Student: The target is a HicA-like toxin from Orchidvirus. The site spans one of its helices and a strand near its C-terminus, and the binder is an antibody Fv.

Target: MANEPELVILTSSWEHRLKWEKIRSIAFAIGSDKDSGHSIYVTSHDGSDLTINVLTDLELVEKTIKYVHERRIPYQVRFKQ

Starting Fv: VH: QVQLQESGPGLVKPSETLSLTCTVSGFSLRYREHHWVRQAPGKGLEWLGVIFLGGIPNYNTPFTSRLTISVDTSKNQFSLKLSSVTAADTAVYYCARSINWDFEHWGQGTLVTVSS VL: EIVLTQSPDFQSVTPKEKVTITCRASQSVGNDFHWYQQKPDQSPKLLIKHATTLVSGIPSRFSGSGSGTDFTLTINSLEAEDAATYYCQQSRWNYATFGQGTKLEIK

Predicted structure:
């Protein structure tokens, strides 16, 4: 995923494909326990926003953070309160 | 109550590797950020790095070639290894825990001296 | 790369007076900004989180203000136990930077 032209996020319901060069920043909102939902907020260089709800799939979030980190995309990780 | 405790040798020889462990009690490492911060005698605070979700580290730029932060979830511990130390690495080393980068919990700190 | 510059580096202050410490970020950090107090031989102590939120248990004479690049810590009526070094800290992009510190002494 990190070496592809696109970031690919596969949820149980959707596939999201985002060209790396169009991504300005990503925010990850992590549920505070194992039963809390997680969200990925993608901001594109054109100012548009995409919200991806990944339910309780923390492994998908962790994998996505690793790819974003390797690509040096600005990102934030915040724990929901 | 969250408690953090640094442990490791207080004296390290130049060119060797400084190795410290932080033991966290009260809460799981997975749901918070855990940091290493140091303070040379008479100097300010210097952030070294963080480890969070899935063992993902991020390091302060000057340390990227020498620093490794790792986690042992079974022991609820995270560790620091700083290679090729010099006298400039003499400092009090703190481990810390944050919720969204507000460092509310700190260990008591451990002095590490780099000397022949 | 985000540099925090505190002002002043050192200040000698009379008890009961108002103290203002400033911190400037080299680029915007929003409100991902925090203040700490450190007394000699002690660990740092969080005072203000997210620029303006007073941490539970911290005396109300402490307050924080600002956003973006310019931040201020205020001690409204200095007490003797406030003699310490104060640090600002940002955390905008999963990277922390501390200011160089401001040492307060009592006259």
């Amino acid at each position: 995923m990190a070496n592809e032209p696109e970031l690919v996020i596969l949820t149980s319901s959707w596939e999201h494909r985002l060209k790396w060069e169009k991504i300005r920043s990503i925010a990850f909102a992590i549920g505070s326990d194992k039963d809390s939902g997680h969200s990925i907020y993608v901001t594109s260089h054109d100012g548009s926003d995409l919200t991806i709800n990944v339910l309780t799939d923390l492994e998908l979030v962790e994998k996505t953070i690793k790819y974003v980190h390797e690509r040096r995309i600005p990102y934030q990780v915040r724990f929901k309160q | 109550q969250v408690q953090l405790q640094e442990s490791g040798p207080g004296l390290v020889k130049p060119s060797e590797t400084l190795s410290l462990t932080c033991t966290v009690s009260g809460f799981s490492l997975r749901y918070r950020e855990h940091h290493w911060v140091r303070q040379a005698p008479g100097k300010g605070l210097e952030w070294l790095g963080v480890i969070f979700l899935g063992g993902i580290p991020n390091y302060n730029t000057p340390f990227t070639s020498r620093l490794t932060i790792s986690v042992d979830t079974s022991k609820n511990q995270f560790s620091l290894k700083l290679s090729s130390v010099t006298a400039a690495d003499t400092a009090v080393y703190y481990c810390a825990r944050s919720i969204n980068w507000d460092f509310e919990h700190w260990g008591q700190g451990t002095l590490v001296t780099v000397s022949s | 790369e985000i540099v925090l510059t505190q002002s002043p580096d050192f200040q000698s202050v009379t008890p009961k007076e108002k103290v203002t410490i400033t911190c400037r970020a080299s680029q915007s950090v929003g409100n991902d900004f925090h203040w700490y107090q450190q007394k000699p031989d002690q660990s740092p102590k969080l005072l203000i989180k997210h620029a303006t939120t007073l941490v539970s248990g911290i005396p109300s004479r402490f307050s924080g203000s600002g956003s973006g690049t310019d931040f201020t810590l205020t001690i409204n009526s200095l007490e003797a136990e406030d003699a310490a070094t104060y640090y600002c800290q940002q955390s905008r992009w999963n990277y922390a930077t501390f200011g160089q510190g401001t040492k307060l002494e009592i006259k």

Tutor: All structures and binding effects here are computed, not measured. H: and L: mark heavy- and light-chain residues, numbered sequentially along each chain; target residues have no prefix. The baseline is the best design so far.

Student: H:Tyr31 rests against Ser32 and Asp33, and H:Leu53 against Ile30, Leu58 and Glu62. H:Asn100 contacts Arg78 and Phe79, hydrogen-bonding to the latter's backbone. How does H:Tyr31His/H:Leu53Arg/H:Asn100Trp change affinity?

Tutor: It is predicted to lower it sharply. No reliable pose emerges, so the cause is unclear, though tryptophan may be too bulky to keep the asparagine's bond.

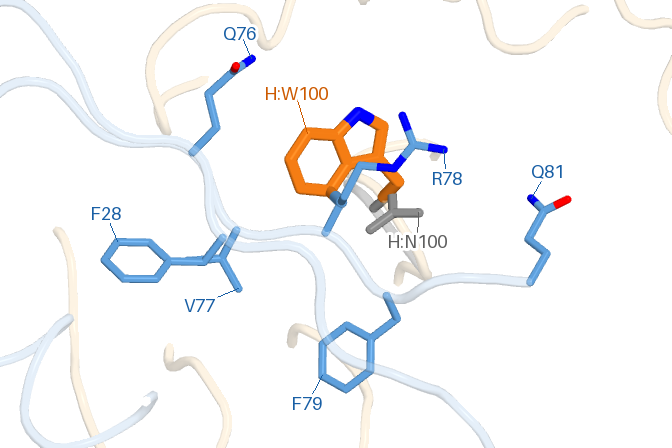
H:Asn100Trp, old side chain gray and new orange, with target residues including Arg78 and Phe79 in blue. These views use one predicted model apiece and draw its polar contacts as dashes; the discussion ignores those that don't recur across predictions.

Student: H:Ile56 lies against Ile65 and Lys66 on the helix. Say we engineer in H:Ile56Asp/H:Asn100Tyr. Gain, loss, or no real change?

Tutor: A large predicted loss, with no dependable pose. Charge beside the hydrophobic Ile65 could be responsible, as could a ring replacing H:Asn100.

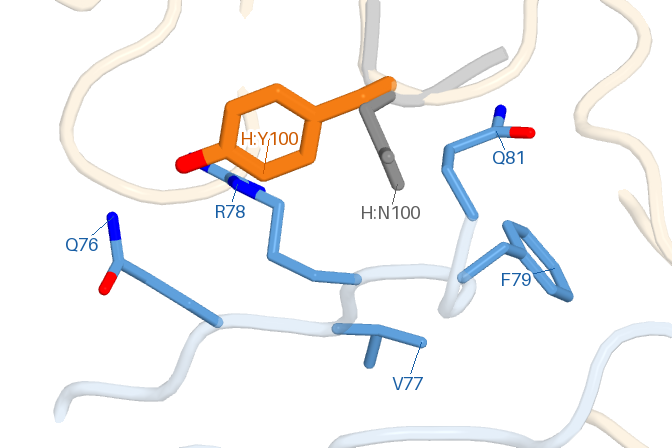
H:Asn100Tyr laid onto the baseline pose, near Arg78 and Phe79.

Student: L:Asn94 touches Tyr75 and Gln76 and hydrogen-bonds to the backbones of Tyr75 and Val77. Does H:Tyr31Ser/L:Asn94Tyr outperform the baseline?

Tutor: No, it is predicted to underperform. Its placement is uncertain, but serine offers less packing surface, and tyrosine may fit the strand less well than a small amide.

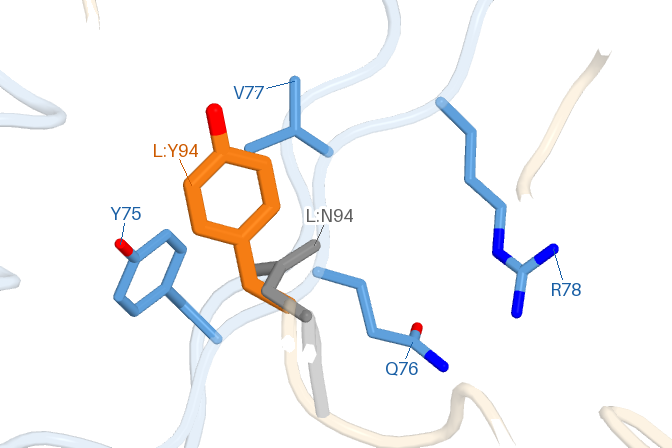
L:Asn94Tyr beside the strand from Tyr75 to Arg78.

Student: H:Arg32 grazes Phe79, while the backbones of H:Gly54 and L:Arg92 hydrogen-bond to Glu62 and Gln76, respectively. How does H:Arg32Lys/H:Gly54His/L:Arg92Leu change affinity?

Tutor: It raises predicted affinity, and this mutant becomes the baseline. The new residues only brush those same partners. H:Tyr31 gains Ile30 and L:Trp93 a backbone hydrogen bond to Gln76, but other contacts go, including H:Arg30's salt bridge to Glu62. The contacts don't readily explain the gain.

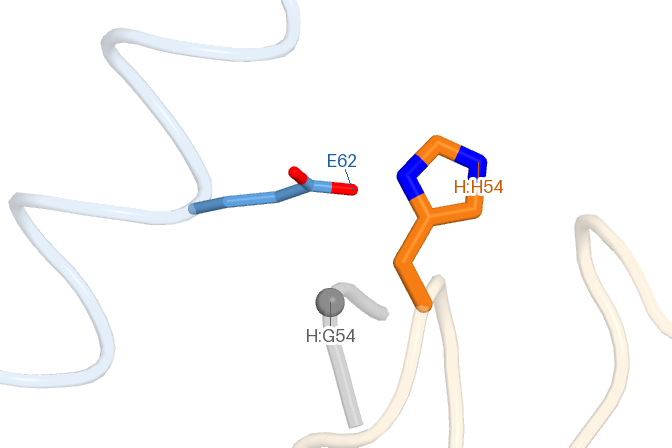
H:Gly54His beside Glu62.

Student: L:Asp32 forms a salt bridge with Arg78, and L:Asn94 still bonds to Val77. Say we introduce L:Asp32Gly/L:Asn94Tyr. Gain or loss?

Tutor: A predicted loss. L:Tyr94 lies against Tyr75 and Val77 and bonds backbone to backbone with Tyr75, but L:Gly32 makes no lasting contact. Losing the salt bridge and the Val77 bond plausibly hurts.

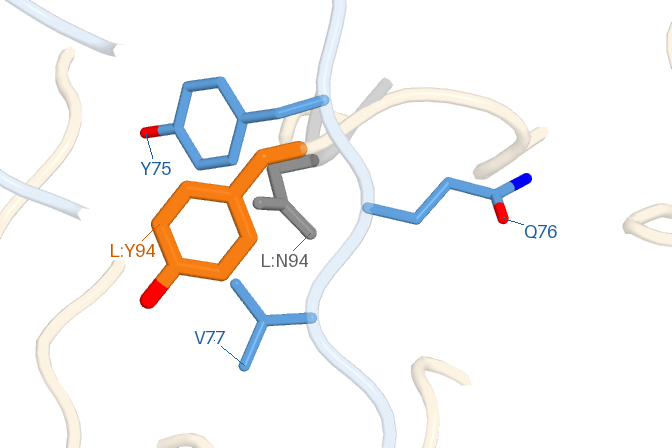
L:Asn94Tyr with Tyr75, Gln76 and Val77.

Student: H:Arg30 now only skims Leu58, as H:Pro57 does His69. Is it correct that H:Arg30Trp/H:Pro57Thr outperforms the baseline?

Tutor: Correct, as modelled, and both swaps carry forward. Each remains peripheral, but H:His54 settles against Glu62 and H:Tyr31 hydrogen-bonds to Gly31's backbone. The benefit may be indirect, through how the loops sit.

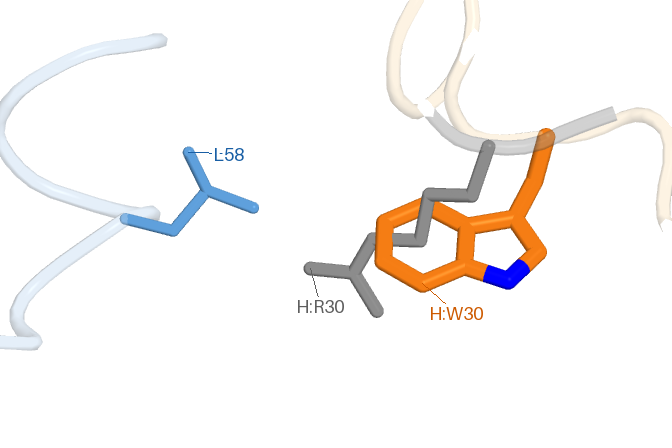
H:Arg30Trp near Leu58.

Student: H:His54 also hydrogen-bonds to Glu62, and L:Leu92 brushes Gln76. L:Trp93 covers Ser25, Pro74, Tyr75 and Gln76. How does H:His54Arg/L:Leu92Phe/L:Trp93Leu change affinity?

Tutor: Predicted affinity falls steeply. H:Arg54 makes a salt bridge with Glu62 and L:Phe92 stays marginal, while L:Leu93 packs against just Pro74 and Tyr75. The new charge pair probably cannot repay the loss of tryptophan's broad face.

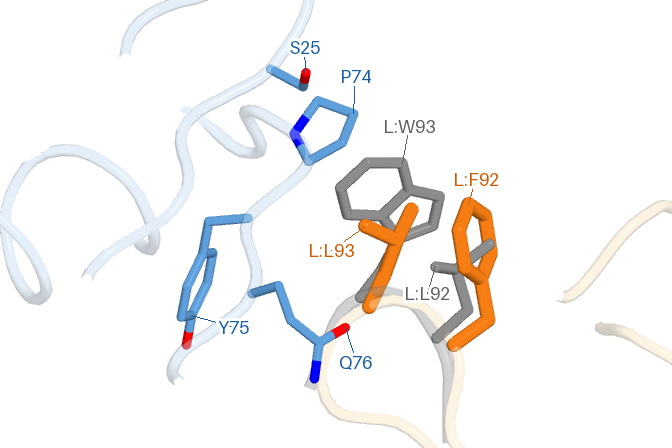
L:Trp93Leu/L:Leu92Phe with Ser25, Pro74, Tyr75 and Gln76.

Student: H:Lys32 now leans on Phe79, and H:Trp101 has no stable partner. Say we change both, along with L:Leu92, in H:Lys32Phe/H:Trp101Leu/L:Leu92Gly. Gain or loss?

Tutor: A computed loss. L:Gly92's backbone bonds to Gln76, but L:Ser91 and L:Trp93 lose their bonds there, and neither new heavy-chain residue engages the target. Reduced packing around Phe79 or a floppier light-chain loop might explain it.

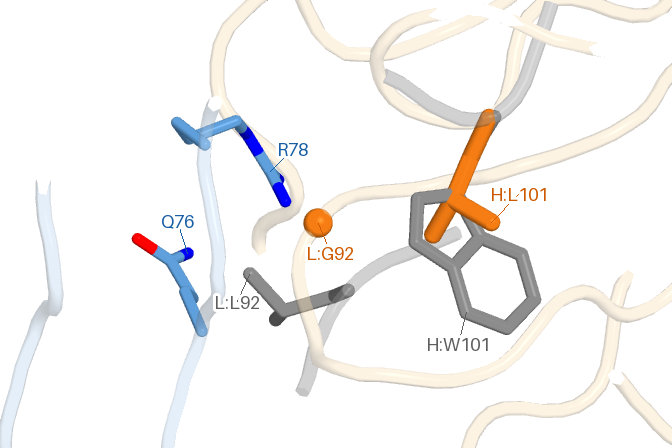
L:Leu92Gly/H:Trp101Leu with Gln76 and Arg78.

Student: Back at the pair beside Gln76, does L:Leu92Tyr/L:Trp93Leu outperform the baseline?

Tutor: No, it is expected to underperform. L:Tyr92 finds no steady partner, and L:Leu93 keeps the backbone bond to Gln76 without the packing. That suggests the tryptophan ring itself matters.

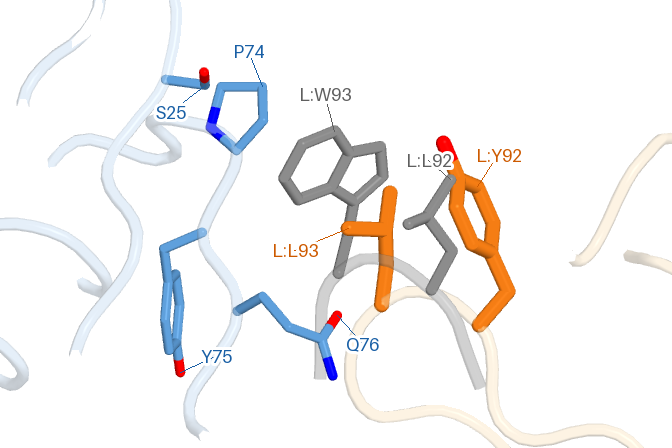
L:Trp93Leu/L:Leu92Tyr near Ser25, Pro74, Tyr75 and Gln76.

Student: H:Asn100 holds Phe79's backbone, and L:Asp32 pairs with Arg78. How does H:Asn100Ser/L:Asp32Asn change affinity?

Tutor: It lowers it greatly in the prediction. H:Ser100 hardly reaches Arg78 or Phe79, and L:Asn32 trades the salt bridge for a hydrogen bond. These conservative swaps apparently sacrifice useful reach and charge, though their shares can't be separated.

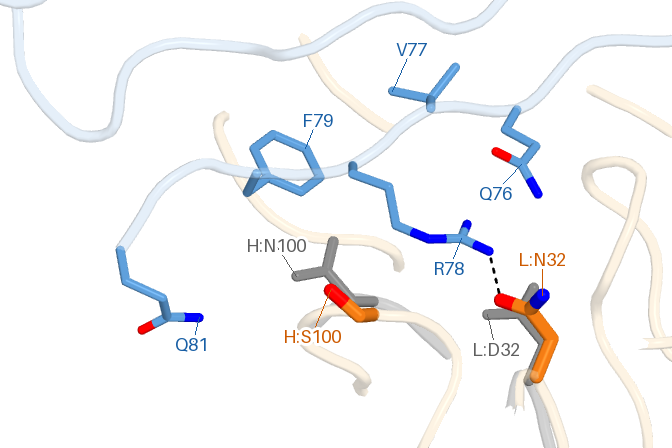
H:Asn100Ser/L:Asp32Asn around Arg78 and Phe79.

Student: H:Phe52 sits against Val77, and L:Trp93 over the Pro74 patch. Say we build H:Phe52Ile/L:Trp93Leu. Gain, loss, or neither?

Tutor: A modelled loss. H:Ile52 still meets Val77, whereas L:Leu93 gives up Ser25 and Gln76. Leucine again seems too small for this patch, although the heavy-chain swap may contribute.

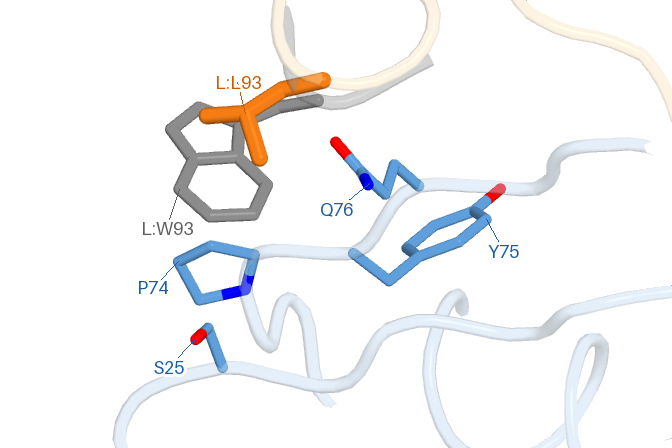
L:Trp93Leu with Ser25, Pro74, Tyr75 and Gln76.

Student: L:Ser91 and L:Asn94 both make backbone hydrogen bonds to Gln76, and the asparagine also holds Val77. Does L:Ser91Gly/L:Asn94Pro beat the baseline?

Tutor: No, it is predicted to fall far short. Neither new residue keeps a steady contact, and L:Trp93 leaves Ser25 and Pro74 for Val77. Proline lacks a backbone NH and glycine adds flexibility, so the loop probably loses its fit.

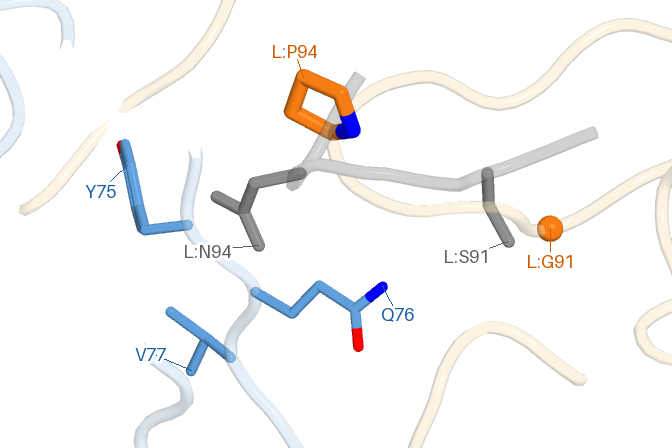
L:Asn94Pro/L:Ser91Gly beside Tyr75, Gln76 and Val77.

Student: H:Ile99 lightly touches Phe79 and Gln81. How does H:His54Lys/H:Ile99Tyr/L:Trp93Leu, which also replaces partners of Glu62 and Pro74, change affinity?

Tutor: It is expected to lower it. H:Tyr99 packs against Phe79 and bonds to Lys80's backbone, but H:Lys54 scarcely meets Glu62, and L:Leu93 covers only Pro74 and Tyr75. Those losses likely outweigh the additions.

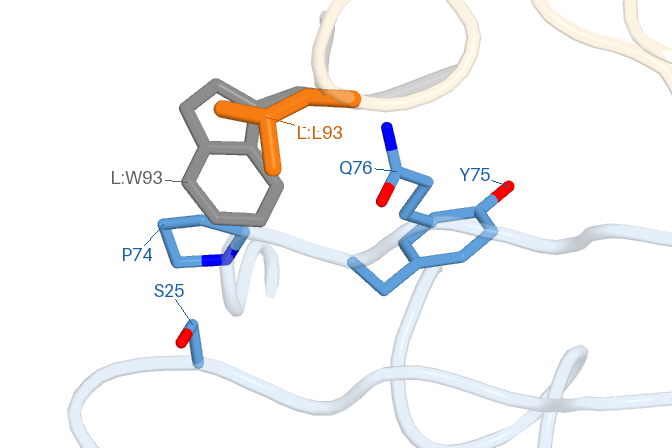
L:Trp93Leu near Ser25 and the stretch from Pro74 to Gln76.

Student: L:Asp32, L:Trp93 and L:Asn94 together span Pro74 to Arg78. Say we engineer in L:Asp32Glu/L:Trp93Ile/L:Asn94Trp. Gain or loss?

Tutor: A large computed loss. With no trustworthy pose, I can only infer that resizing three strand-facing residues disrupts their fit, even with the negative charge preserved.

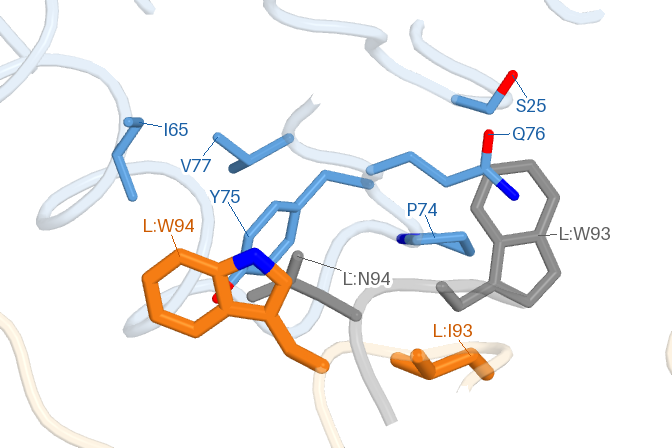
L:Asn94Trp/L:Trp93Ile with Ser25, Ile65 and Pro74 to Val77.

Student: H:His54 bonds to Glu62, while L:Leu92 merely grazes Gln76. Is it correct that H:His54Gly/L:Leu92Ser outperforms the baseline?

Tutor: No, predicted binding is far weaker. H:Gly54 loses Glu62, L:Ser92 just brushes Arg78, and L:Ser91, L:Trp93 and L:Asn94 all lose their backbone bonds to Gln76. The histidine may matter directly, and the leucine by supporting its loop.

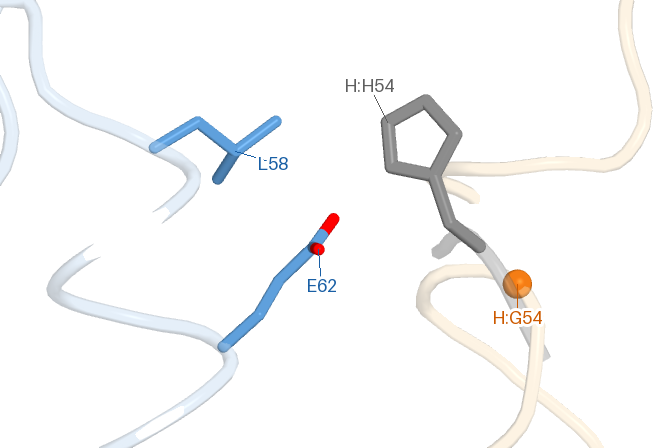
H:His54Gly near Leu58 and Glu62.

Student: H:Phe52 contacts Val77, and H:Ile56 now lies against Glu62 and Ile65. What does H:Phe52Val/H:Ile56Arg do to affinity?

Tutor: It is predicted to cut it severely, leaving no convincing pose. Shrinking one hydrophobic residue and charging the other probably spoils packing across Val77 and Ile65.

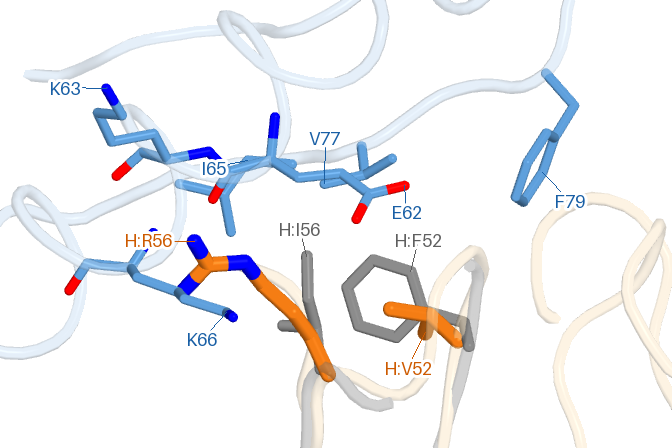
H:Ile56Arg/H:Phe52Val laid onto the baseline pose, near Glu62, Ile65 and Val77.

Student: H:Leu53 touches Glu62 and Phe79, H:His54 holds Glu62, and L:Asn94 lines the strand. Say we make H:Leu53Asp/H:His54Phe/L:Asn94Asp. Gain or loss?

Tutor: A predicted loss. L:Asp94 keeps the Val77 bond and adds a salt bridge to Arg78. However, H:Asp53 disengages, H:Phe54 meets Glu62 and Ile65 without a hydrogen bond, and H:Phe52 loses Val77. Repulsion between H:Asp53 and Glu62 may contribute.

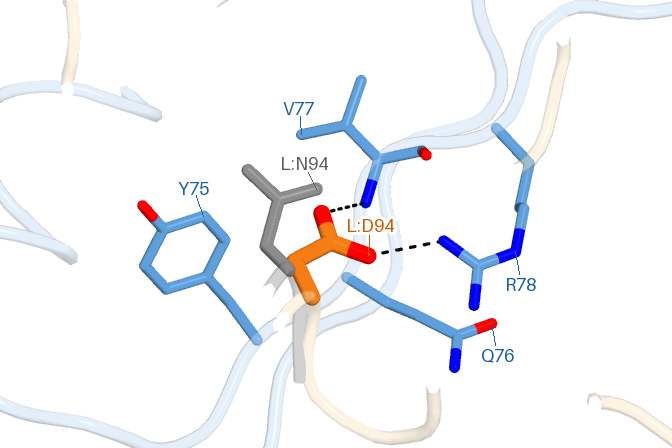
L:Asn94Asp beside Tyr75, Gln76, Val77 and Arg78.

Student: L:Asn94 contacts Tyr75 through Val77, while L:Tyr95 has no lasting target contact. Does L:Asn94Asp/L:Tyr95Leu outperform the baseline?

Tutor: Yes, in the prediction, so it becomes the baseline. L:Asp94 rests against Gln76, bonds to Val77's backbone and again pairs with Arg78. L:Ser91's backbone bond moves from Gln76 to Arg78, and L:Trp93 loses its own to Gln76. The extra salt bridge is a plausible cause, though L:Leu95, still without a partner, could help indirectly.

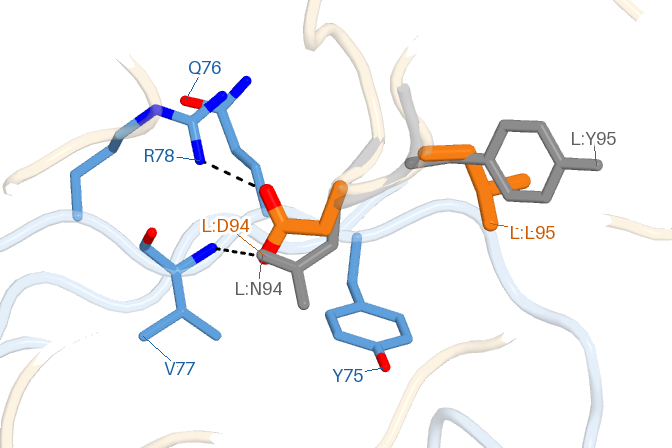
L:Asn94Asp/L:Tyr95Leu along the strand from Tyr75 to Arg78.

Student: Which design is best overall?

Tutor: That mutant, which carries H:Arg30Trp/H:Arg32Lys/H:Gly54His/H:Pro57Thr and L:Arg92Leu/L:Asn94Asp/L:Tyr95Leu. It is predicted to bind far better than the start, with moderate confidence in the interface.

Final Fv: VH: QVQLQESGPGLVKPSETLSLTCTVSGFSLWYKEHHWVRQAPGKGLEWLGVIFLHGITNYNTPFTSRLTISVDTSKNQFSLKLSSVTAADTAVYYCARSINWDFEHWGQGTLVTVSS VL: EIVLTQSPDFQSVTPKEKVTITCRASQSVGNDFHWYQQKPDQSPKLLIKHATTLVSGIPSRFSGSGSGTDFTLTINSLEAEDAATYYCQQSLWDLATFGQGTKLEIK

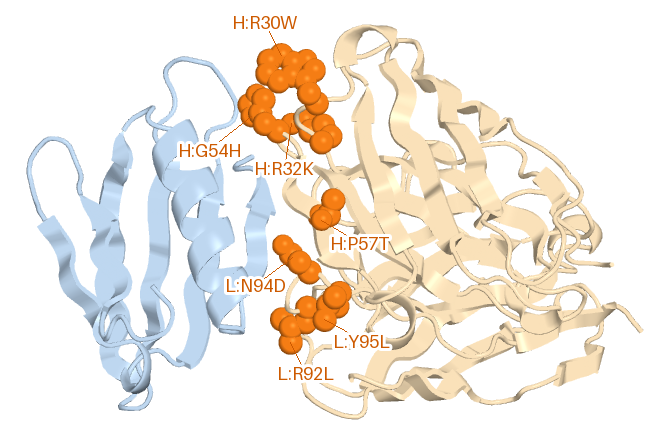
The final complex, target pale blue and binder pale orange, with side chains that differ from the start as orange spheres.

Student: So what does this target want from a binder?

Tutor: Along the strand, the predictions favor aspartates at L:32 and L:94 to pair with Arg78, a broad tryptophan at L:93 over Pro74 and Tyr75, and asparagine at H:100 to reach Phe79's backbone. H:Lys32 and H:Glu33 add packing around Phe79. Between strand and helix, they favor hydrophobic H:Phe52, H:Leu53 and H:Ile56, with histidine at H:54 hydrogen-bonding to Glu62.

They disfavor charge at H:53 or H:56, smaller side chains at H:52 or L:93, resizing H:100, neutralizing L:32, and aromatics or proline at L:94. Every mutant combines swaps, so each preference remains an inference.